# A nanobody against a photosynthetic reaction center cytochrome c subunit

The surface this nanobody covers is made of helices and neighboring loops, with a mixture of charged, polar and greasy side chains. It belongs to the cytochrome c subunit of a bacterial photosynthetic reaction center. All structures here are predicted, and every verdict on binding is computed from them rather than measured.

Target sequence: MTTRFLVASLLVLFATGAISETPKENPKVTELLASIKGKENLPAGEVFKNVKLLKDVPAARLLRIMDMGYSRALGVDCDHCHVEDRWEADEKRPKLAAREMMNMTGQINDMLVKMQNIDNTEPAVNCTTCHRGYVKPALQMK

Starting nanobody: DVQLVESGGGLVQPGGSLRLSCAASESINVLSTMAWYRQGPGEQRELVAVITSNRVTKYADSVKGRFTISRDNAKNMVYLLMSNLRPEDTAVYYCNRVGSGPWGQGTQVTVSS

The two are predicted to dock like this:
């Protein structure tokens, strides 16, 4: 009988005990979703000001993309890119950089689907591919 | 953890047409590369068509010129228009975000004389 399995089981139980903090919607996103009640399915460009790259997506989906696709991928909150109360303002450089990153990611994906010598028939990248929870992507294996 | 919902399959004669639809859940990012796949009886799932967020496309050689993939980001939908269908196109068709799982139930397409 090896004590290693008992220790591993205890470590897993302690980790799962900490999971009482199940992932939940960012409270700022919840508040913004409430503020657009009745407009959730309208194009984001009709509901929000100064939307450039996501203007055609439903307004509610834009808010979820900001939370699920960007904030979590970079490990930041809304105020990294935005001035709260003035979401449309372009005065924070990380917001401008995000637009540049979105364009680059789109172009990389266009190039990937055209590659002919990769065994992967459906290569793709997203924000997580490089960032993995941090603003600065890693340049080394660890 | 909502699946993609595929629809529009059915029984069709050779030379016929069908349009498949993929209703994406809230978790599908409209910035993602999307694809249609198919799995014939006793076969492995294979790529049929790919579309990027900028609507750049790629097709399997077996369907090139007959199938058209498209997307509607406002409706969060992906489509596959299939024309000039052949018996070898018979399969369950799935859509998914590239690099993602799990798979939906798919939609059956049967091409039979």
């Amino acid at each position: 009988m090896t004590t290693r399995f008992l220790v591993a089981s205890l470590l897993v139980l302690f980790a799962t005990g900490a999971i009482s903090e199940t992932p939940k919607e960012n409270p700022k996103v919840t508040e913004l979703l409430a503020s657009i009640k009745g407009k959730e399915n309208l194009p984001a460009g009709e509901v929000f000001k100064n939307v450039k790259l996501l203007k055609d997506v439903p307004a509610a989906r834009l808010l979820r993309i900001m939370d699920m696709g960007y904030s979590r991928a970079l490990g930041v909150d809304c105020d990294h890119c935005h001035v709260e109360d003035r979401w449309e303002a372009d005065e924070k450089r990380p917001k401008l950089a995000a637009r540049e990153m979105m364009n680059m990611t789109g172009q990389i994906n266009d190039m990937l689907v055209k590659m002919q010598n990769i065994d992967n028939t459906e290569p793709a990248v997203n924000c997580t591919t490089c960032h993995r929870g941090y603003v600065k992507p890693a340049l080394q294996m660890k | 953890d909502v699946q993609l919902v595929e629809s529009g399959g059915g029984l069709v004669q050779p030379g016929g047409s069908l349009r498949l639809s993929c209703a994406a859940s809230e978790s599908i990012n409209v910035l993602s590369t999307m694809a249609w796949y198919r799995q014939g009886p006793g076969e492995q799932r294979e790529l049929v068509a790919v579309i990027t967020s900028n609507r750049v496309t790629k097709y399997a050689d077996s369907v090139k010129g007959r199938f058209t993939i498209s997307r509607d980001n406002a409706k969060n939908m992906v489509y596959l228009l299939m024309s000039n269908l052949r018996p070898e196109d018979t399969a369950v068709y799935y859509c998914n975000r590239v690099g993602s799982g799990p798979w939906g139930q798919g939609t059956q397409v049967t091409v039979s004389s």

Residues are numbered sequentially along each chain, not by an antibody scheme. Swaps are always in the binder, and each design is compared with the template, meaning the best design so far.

## Position 58 and the CDR1 and CDR2 loops

Problem: What is the predicted net effect on binding when the template is given K58Q?

Solution: A large net loss. In the template, K58 of CDR2 rests against target V113 and hydrogen bonds to the backbone of target T121. With glutamine, the binder cannot be placed reliably. Lysine's reach or positive charge probably matters here.

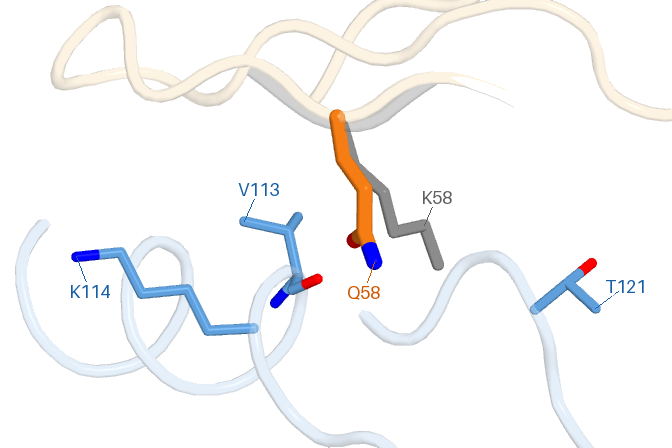
K58Q overlaid on the template's pose near target V113, K114 and T121, with the old side chain gray, the new one orange and target residues blue. In every panel, a dashed line is a polar contact in that particular model; only those that persist from model to model count as bonds in the text.

Problem: Does the V56M, K58D variant show enhanced predicted affinity over the template?

Solution: No, greatly diminished. Binder V56 in CDR2 normally lies against target D110, but this design yields no dependable model of the complex. A short, negative aspartate is a poor stand-in for lysine, although the methionine may share the blame.

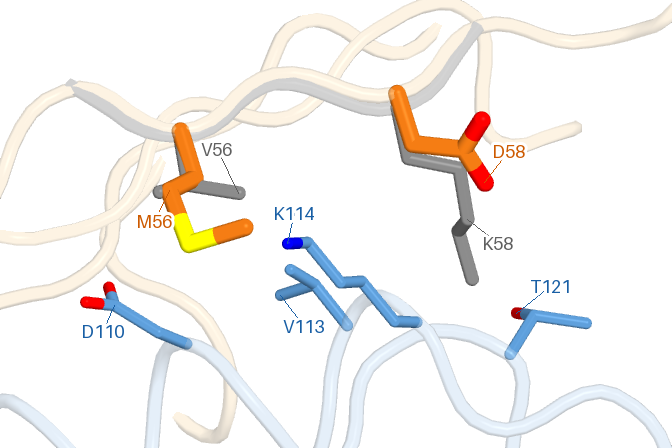
V56M and K58D overlaid on the template's pose near target D110, V113, K114 and T121.

Problem: Does the CDR1 pair V30A and T33L tend to improve or spoil modelled binding?

Solution: It tends to spoil it. Binder V30 leans on target V57, while T33 only grazes target N109, V113 and A124. The variant's placement is uncertain. Alanine may give up useful packing or leucine may crowd its site, and the pair cannot tell us which.

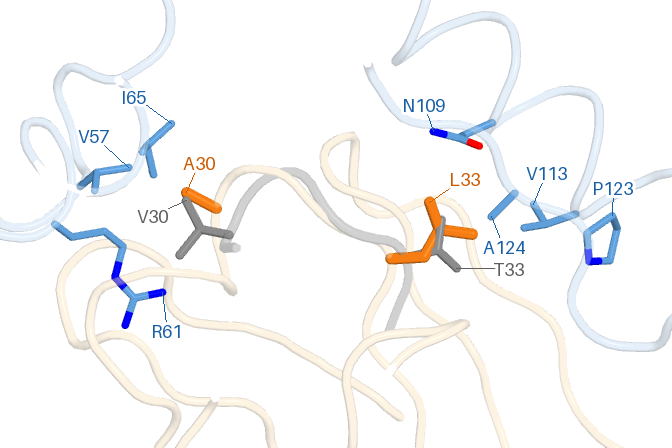
V30A and T33L with target V57, I65, N109, V113 and A124.

Problem: What do E26W and T52E do to predicted binding?

Solution: They weaken it sharply. E26 in CDR1 forms a salt bridge with target R64 and a backbone hydrogen bond to target R61. T52 in CDR2 hydrogen bonds to target D110 and touches target V113. No trustworthy pose emerges. Tryptophan cannot make the salt bridge, and glutamate would bring negative charge toward D110, so either swap could be responsible.

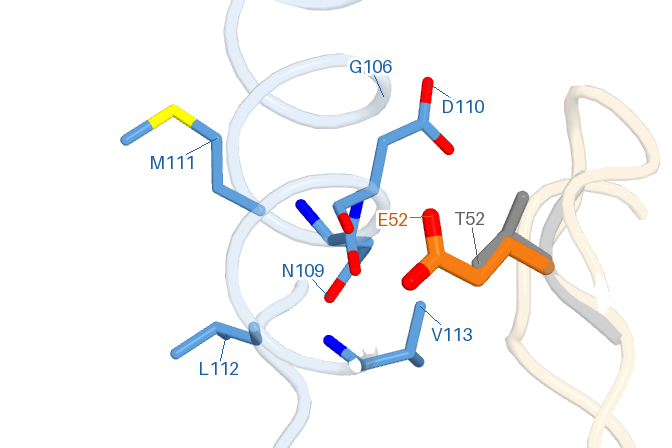
T52E overlaid on the template's pose near target N109, D110 and V113.

Problem: Could you tell me whether N29D with K58R improves the computed affinity?

Solution: No, it is about steady. N29 in CDR1 barely reaches target I65, whereas D29 packs against it. R58 keeps the hydrogen bond to the target T121 backbone and adds one to the backbone of target V113. Arginine plausibly substitutes because it too is long and positive. The added contacts bring no clear benefit, and the starting design remains the template.

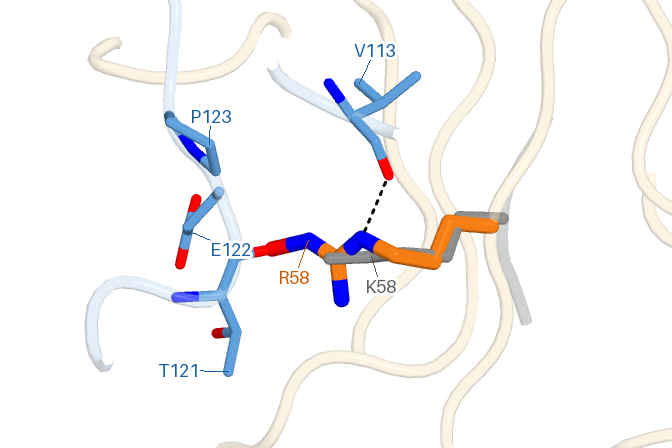
K58R with target V113, T121, E122 and P123.

## CDR1 and the nearby helices

Problem: What is the predicted net effect on binding of T33I alone?

Solution: A net loss. Isoleucine turns threonine's glancing contacts into packing against target N109 and A124, and binder N29 and V56 gain contacts too. These gains do not explain the decline. The larger side chain may be an awkward fit.

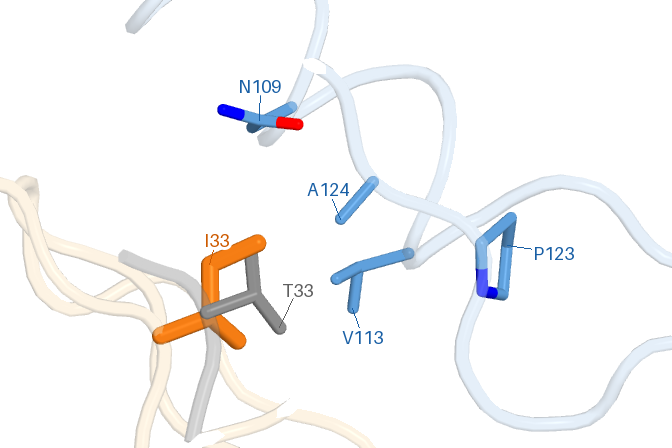
T33I with target N109, V113, P123 and A124.

Problem: Does the N29D, V30P variant show enhanced predicted affinity over the template?

Solution: Yes, enhanced. D29 packs against target I65 and Y70 and hydrogen bonds to the tyrosine. Where valine meets only target V57, P30 also reaches target L54 and I65, and binder L31 picks up target M102. Proline suits this greasy patch and may stiffen the loop, though neither swap is tested alone. Both enter the template.

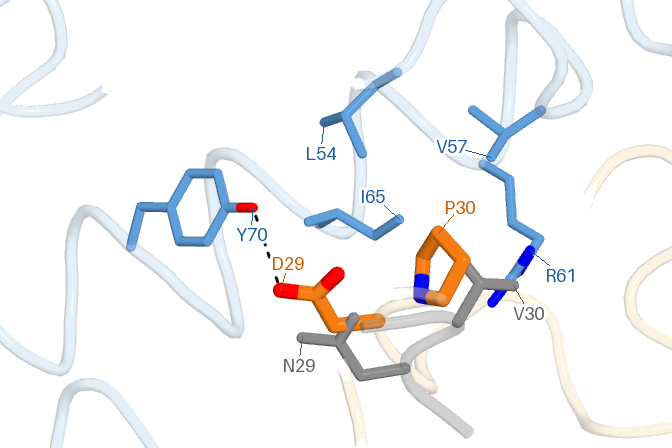
N29D and V30P with target L54, V57, I65 and Y70.

## CDR2 by target D110, with CDR1 alongside

Problem: Do T52N and N54D together tend to improve or spoil modelled binding?

Solution: They spoil it badly. Binder T52 and N54 both hydrogen bond to target D110, and the variant has no convincing pose. Aspartate at 54 would trade a hydrogen bond donor for a like charge beside D110, a likely problem, though T52N may contribute.

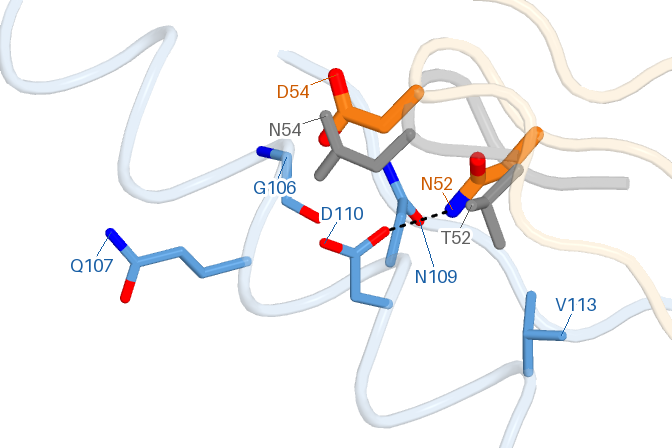
T52N and N54D with target G106, N109, D110 and V113.

Problem: What do P30R and V56K do to predicted binding?

Solution: They weaken it greatly. P30 sits among target L54, V57 and I65, and V56 lies against target D110 and K114. The new complex cannot be modelled with confidence. Arginine could be unwelcome in the greasy patch, and lysine could be repelled by K114 despite the nearby D110.

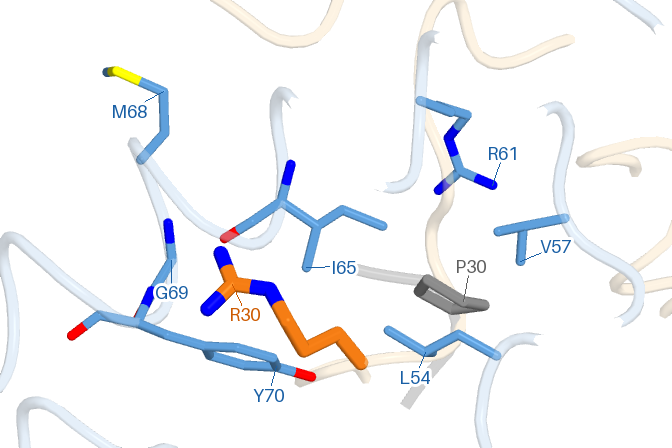
P30R overlaid on the template's pose near target L54, V57, I65 and Y70.

Problem: Could you tell me whether D29F with T52N improves the computed affinity?

Solution: No, it drops. F29 has no lasting contact with the target, so D29's packing and its hydrogen bond to target Y70 disappear. N52 still bonds to target D110 and adds a bond to the target N109 backbone. This points toward position 29 as the cost, without clearing T52N.

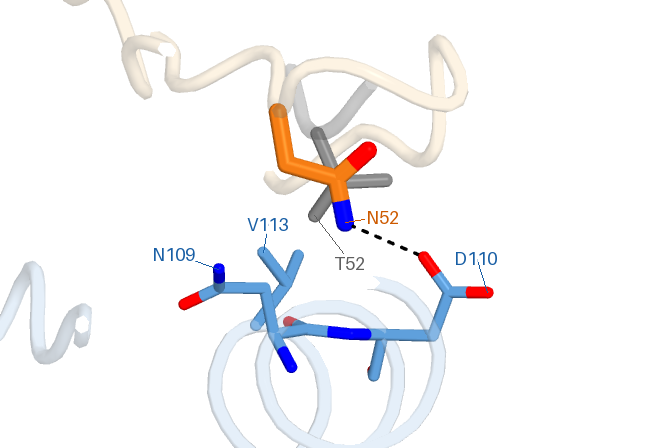
T52N with target N109, D110 and V113.

Problem: What is the predicted net effect on binding when the template takes I28W and T33V?

Solution: A net gain. In CDR1, I28 has a backbone hydrogen bond to target R61, whereas W28 only brushes target V57 and R61. Framework N76 also loses R61. V33, however, packs against target N109 and A124, where threonine hardly touches. Valine is threonine's size and may fill the site without isoleucine's extra bulk, but the credit belongs to the pair. Both swaps join the template.

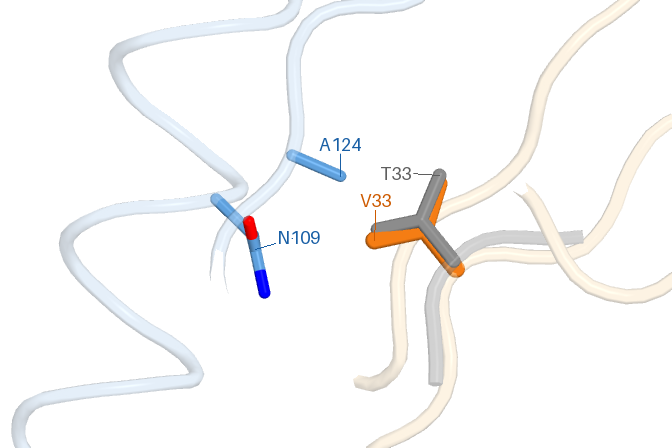
T33V with target N109 and A124.

Problem: Does the S53W variant show enhanced predicted affinity over the template?

Solution: Yes, enhanced. S53 in CDR2 scarcely meets target G106, while the large ring of W53 reaches target V57. The pose shifts: binder W28 gains target M68, D29 trades target I65 for a backbone hydrogen bond to target R61, and P30 leaves target L54 and V57 while packing on I65. The benefit may come from both the new hydrophobic contact and the reseating. The template now includes W53.

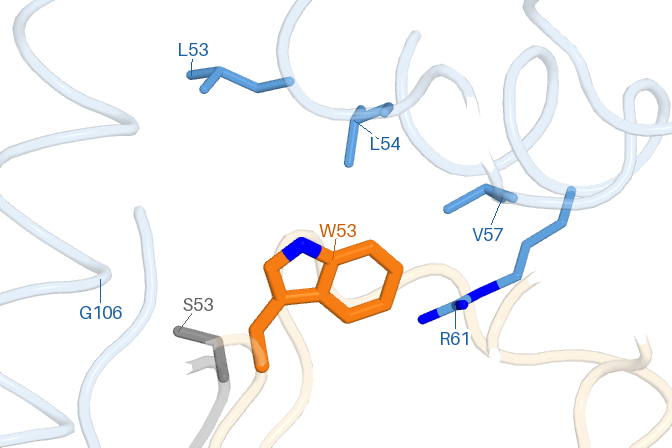
S53W with target L54, V57, R61 and G106.

Problem: Do S27A and N54I together tend to improve or spoil modelled binding?

Solution: They spoil it severely. S27 in CDR1 hydrogen bonds to target R61 through its backbone, which alanine could in principle still do. Isoleucine cannot reproduce N54's side-chain bond to target D110, making it the likelier cause, but there is no reliable pose to check.

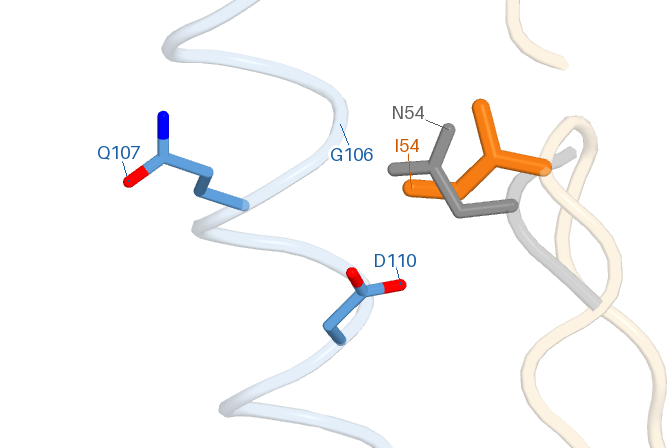
N54I with target G106, Q107 and D110.

## The binder's face toward target V113

Problem: What does V33F do to predicted binding?

Solution: It weakens it markedly. Phenylalanine keeps target N109 but exchanges target A124 for V113. Binder P30 regains target L54 but loses Y70, while binder D29 and L47 lose target R61 and T121 respectively. The ring seems too bulky, disturbing contacts well beyond its own site.

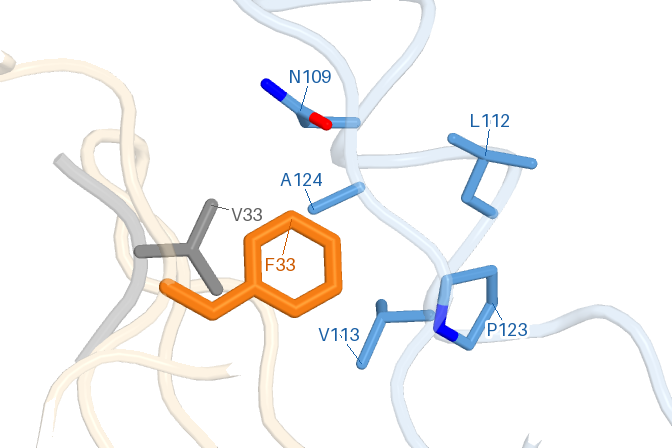
V33F with target N109, V113, P123 and A124.

Problem: Could you tell me whether V50G improves the computed affinity?

Solution: No, it drops steeply. V50 in CDR2 only skims target V113 and E122, and glycine makes no stable contact. Binder D29 loses its bond to target R61, and P30 exchanges target Y70 for V57. So light a contact hardly explains the fall, and valine may instead support the binder's shape.

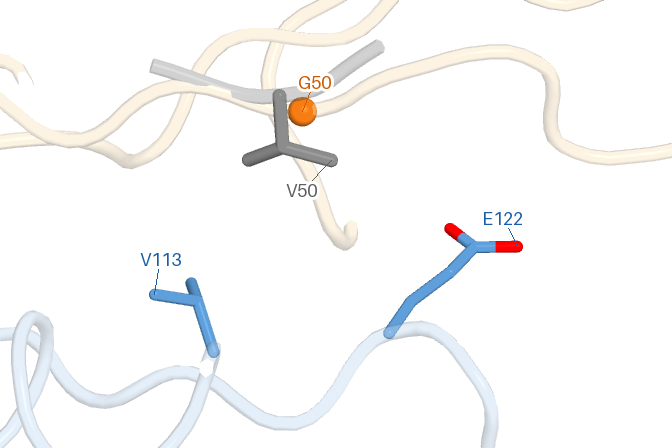
V50G with target V113 and E122.

## What this target wants

The best design carries I28W, N29D, V30P, T33V and S53W. It is predicted to bind far better than the start, with a confidently modelled interface.

Final nanobody: DVQLVESGGGLVQPGGSLRLSCAASESWDPLSVMAWYRQGPGEQRELVAVITWNRVTKYADSVKGRFTISRDNAKNMVYLLMSNLRPEDTAVYYCNRVGSGPWGQGTQVTVSS

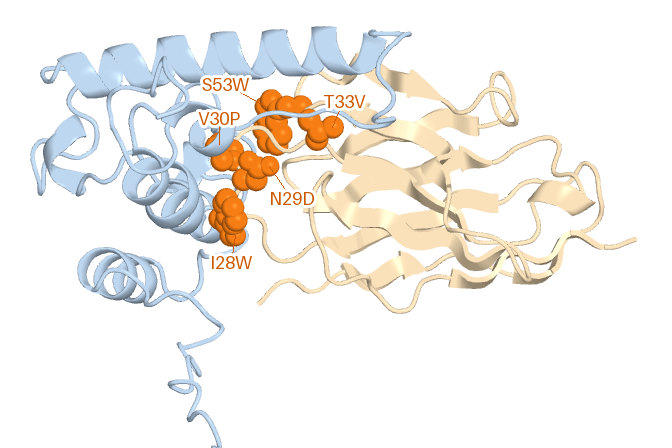
The whole final complex, with the target pale blue, the binder pale orange and side chains that differ from the start as orange spheres.

In CDR1, the predictions favor W28 against target R64 and M68, D29 hydrogen bonding to target N126, and P30 against target I65 and Y70, although these swaps are tested only in pairs. Binder L31 covers target M102, and the backbone at 27 and 29 holds target R61. Position 33 appears to need a compact side chain such as valine beside target N109 and A124.

In CDR2, they favor small hydrogen bond donors, T52 and N54, facing target D110, a large aromatic at 53 against target V57, valine at 50 and 56, and a long positive side chain at 58 reaching the target T121 backbone. Framework Y37 and L47 and CDR3 V98, never varied, cover target T121, E122 and A124.

The predictions argue most directly against glutamine at 58, glycine at 50, and isoleucine or phenylalanine at 33. On the weaker evidence of paired swaps, they also disfavor acids facing target D110, a greasy residue at 54, phenylalanine at 29 and arginine at 30.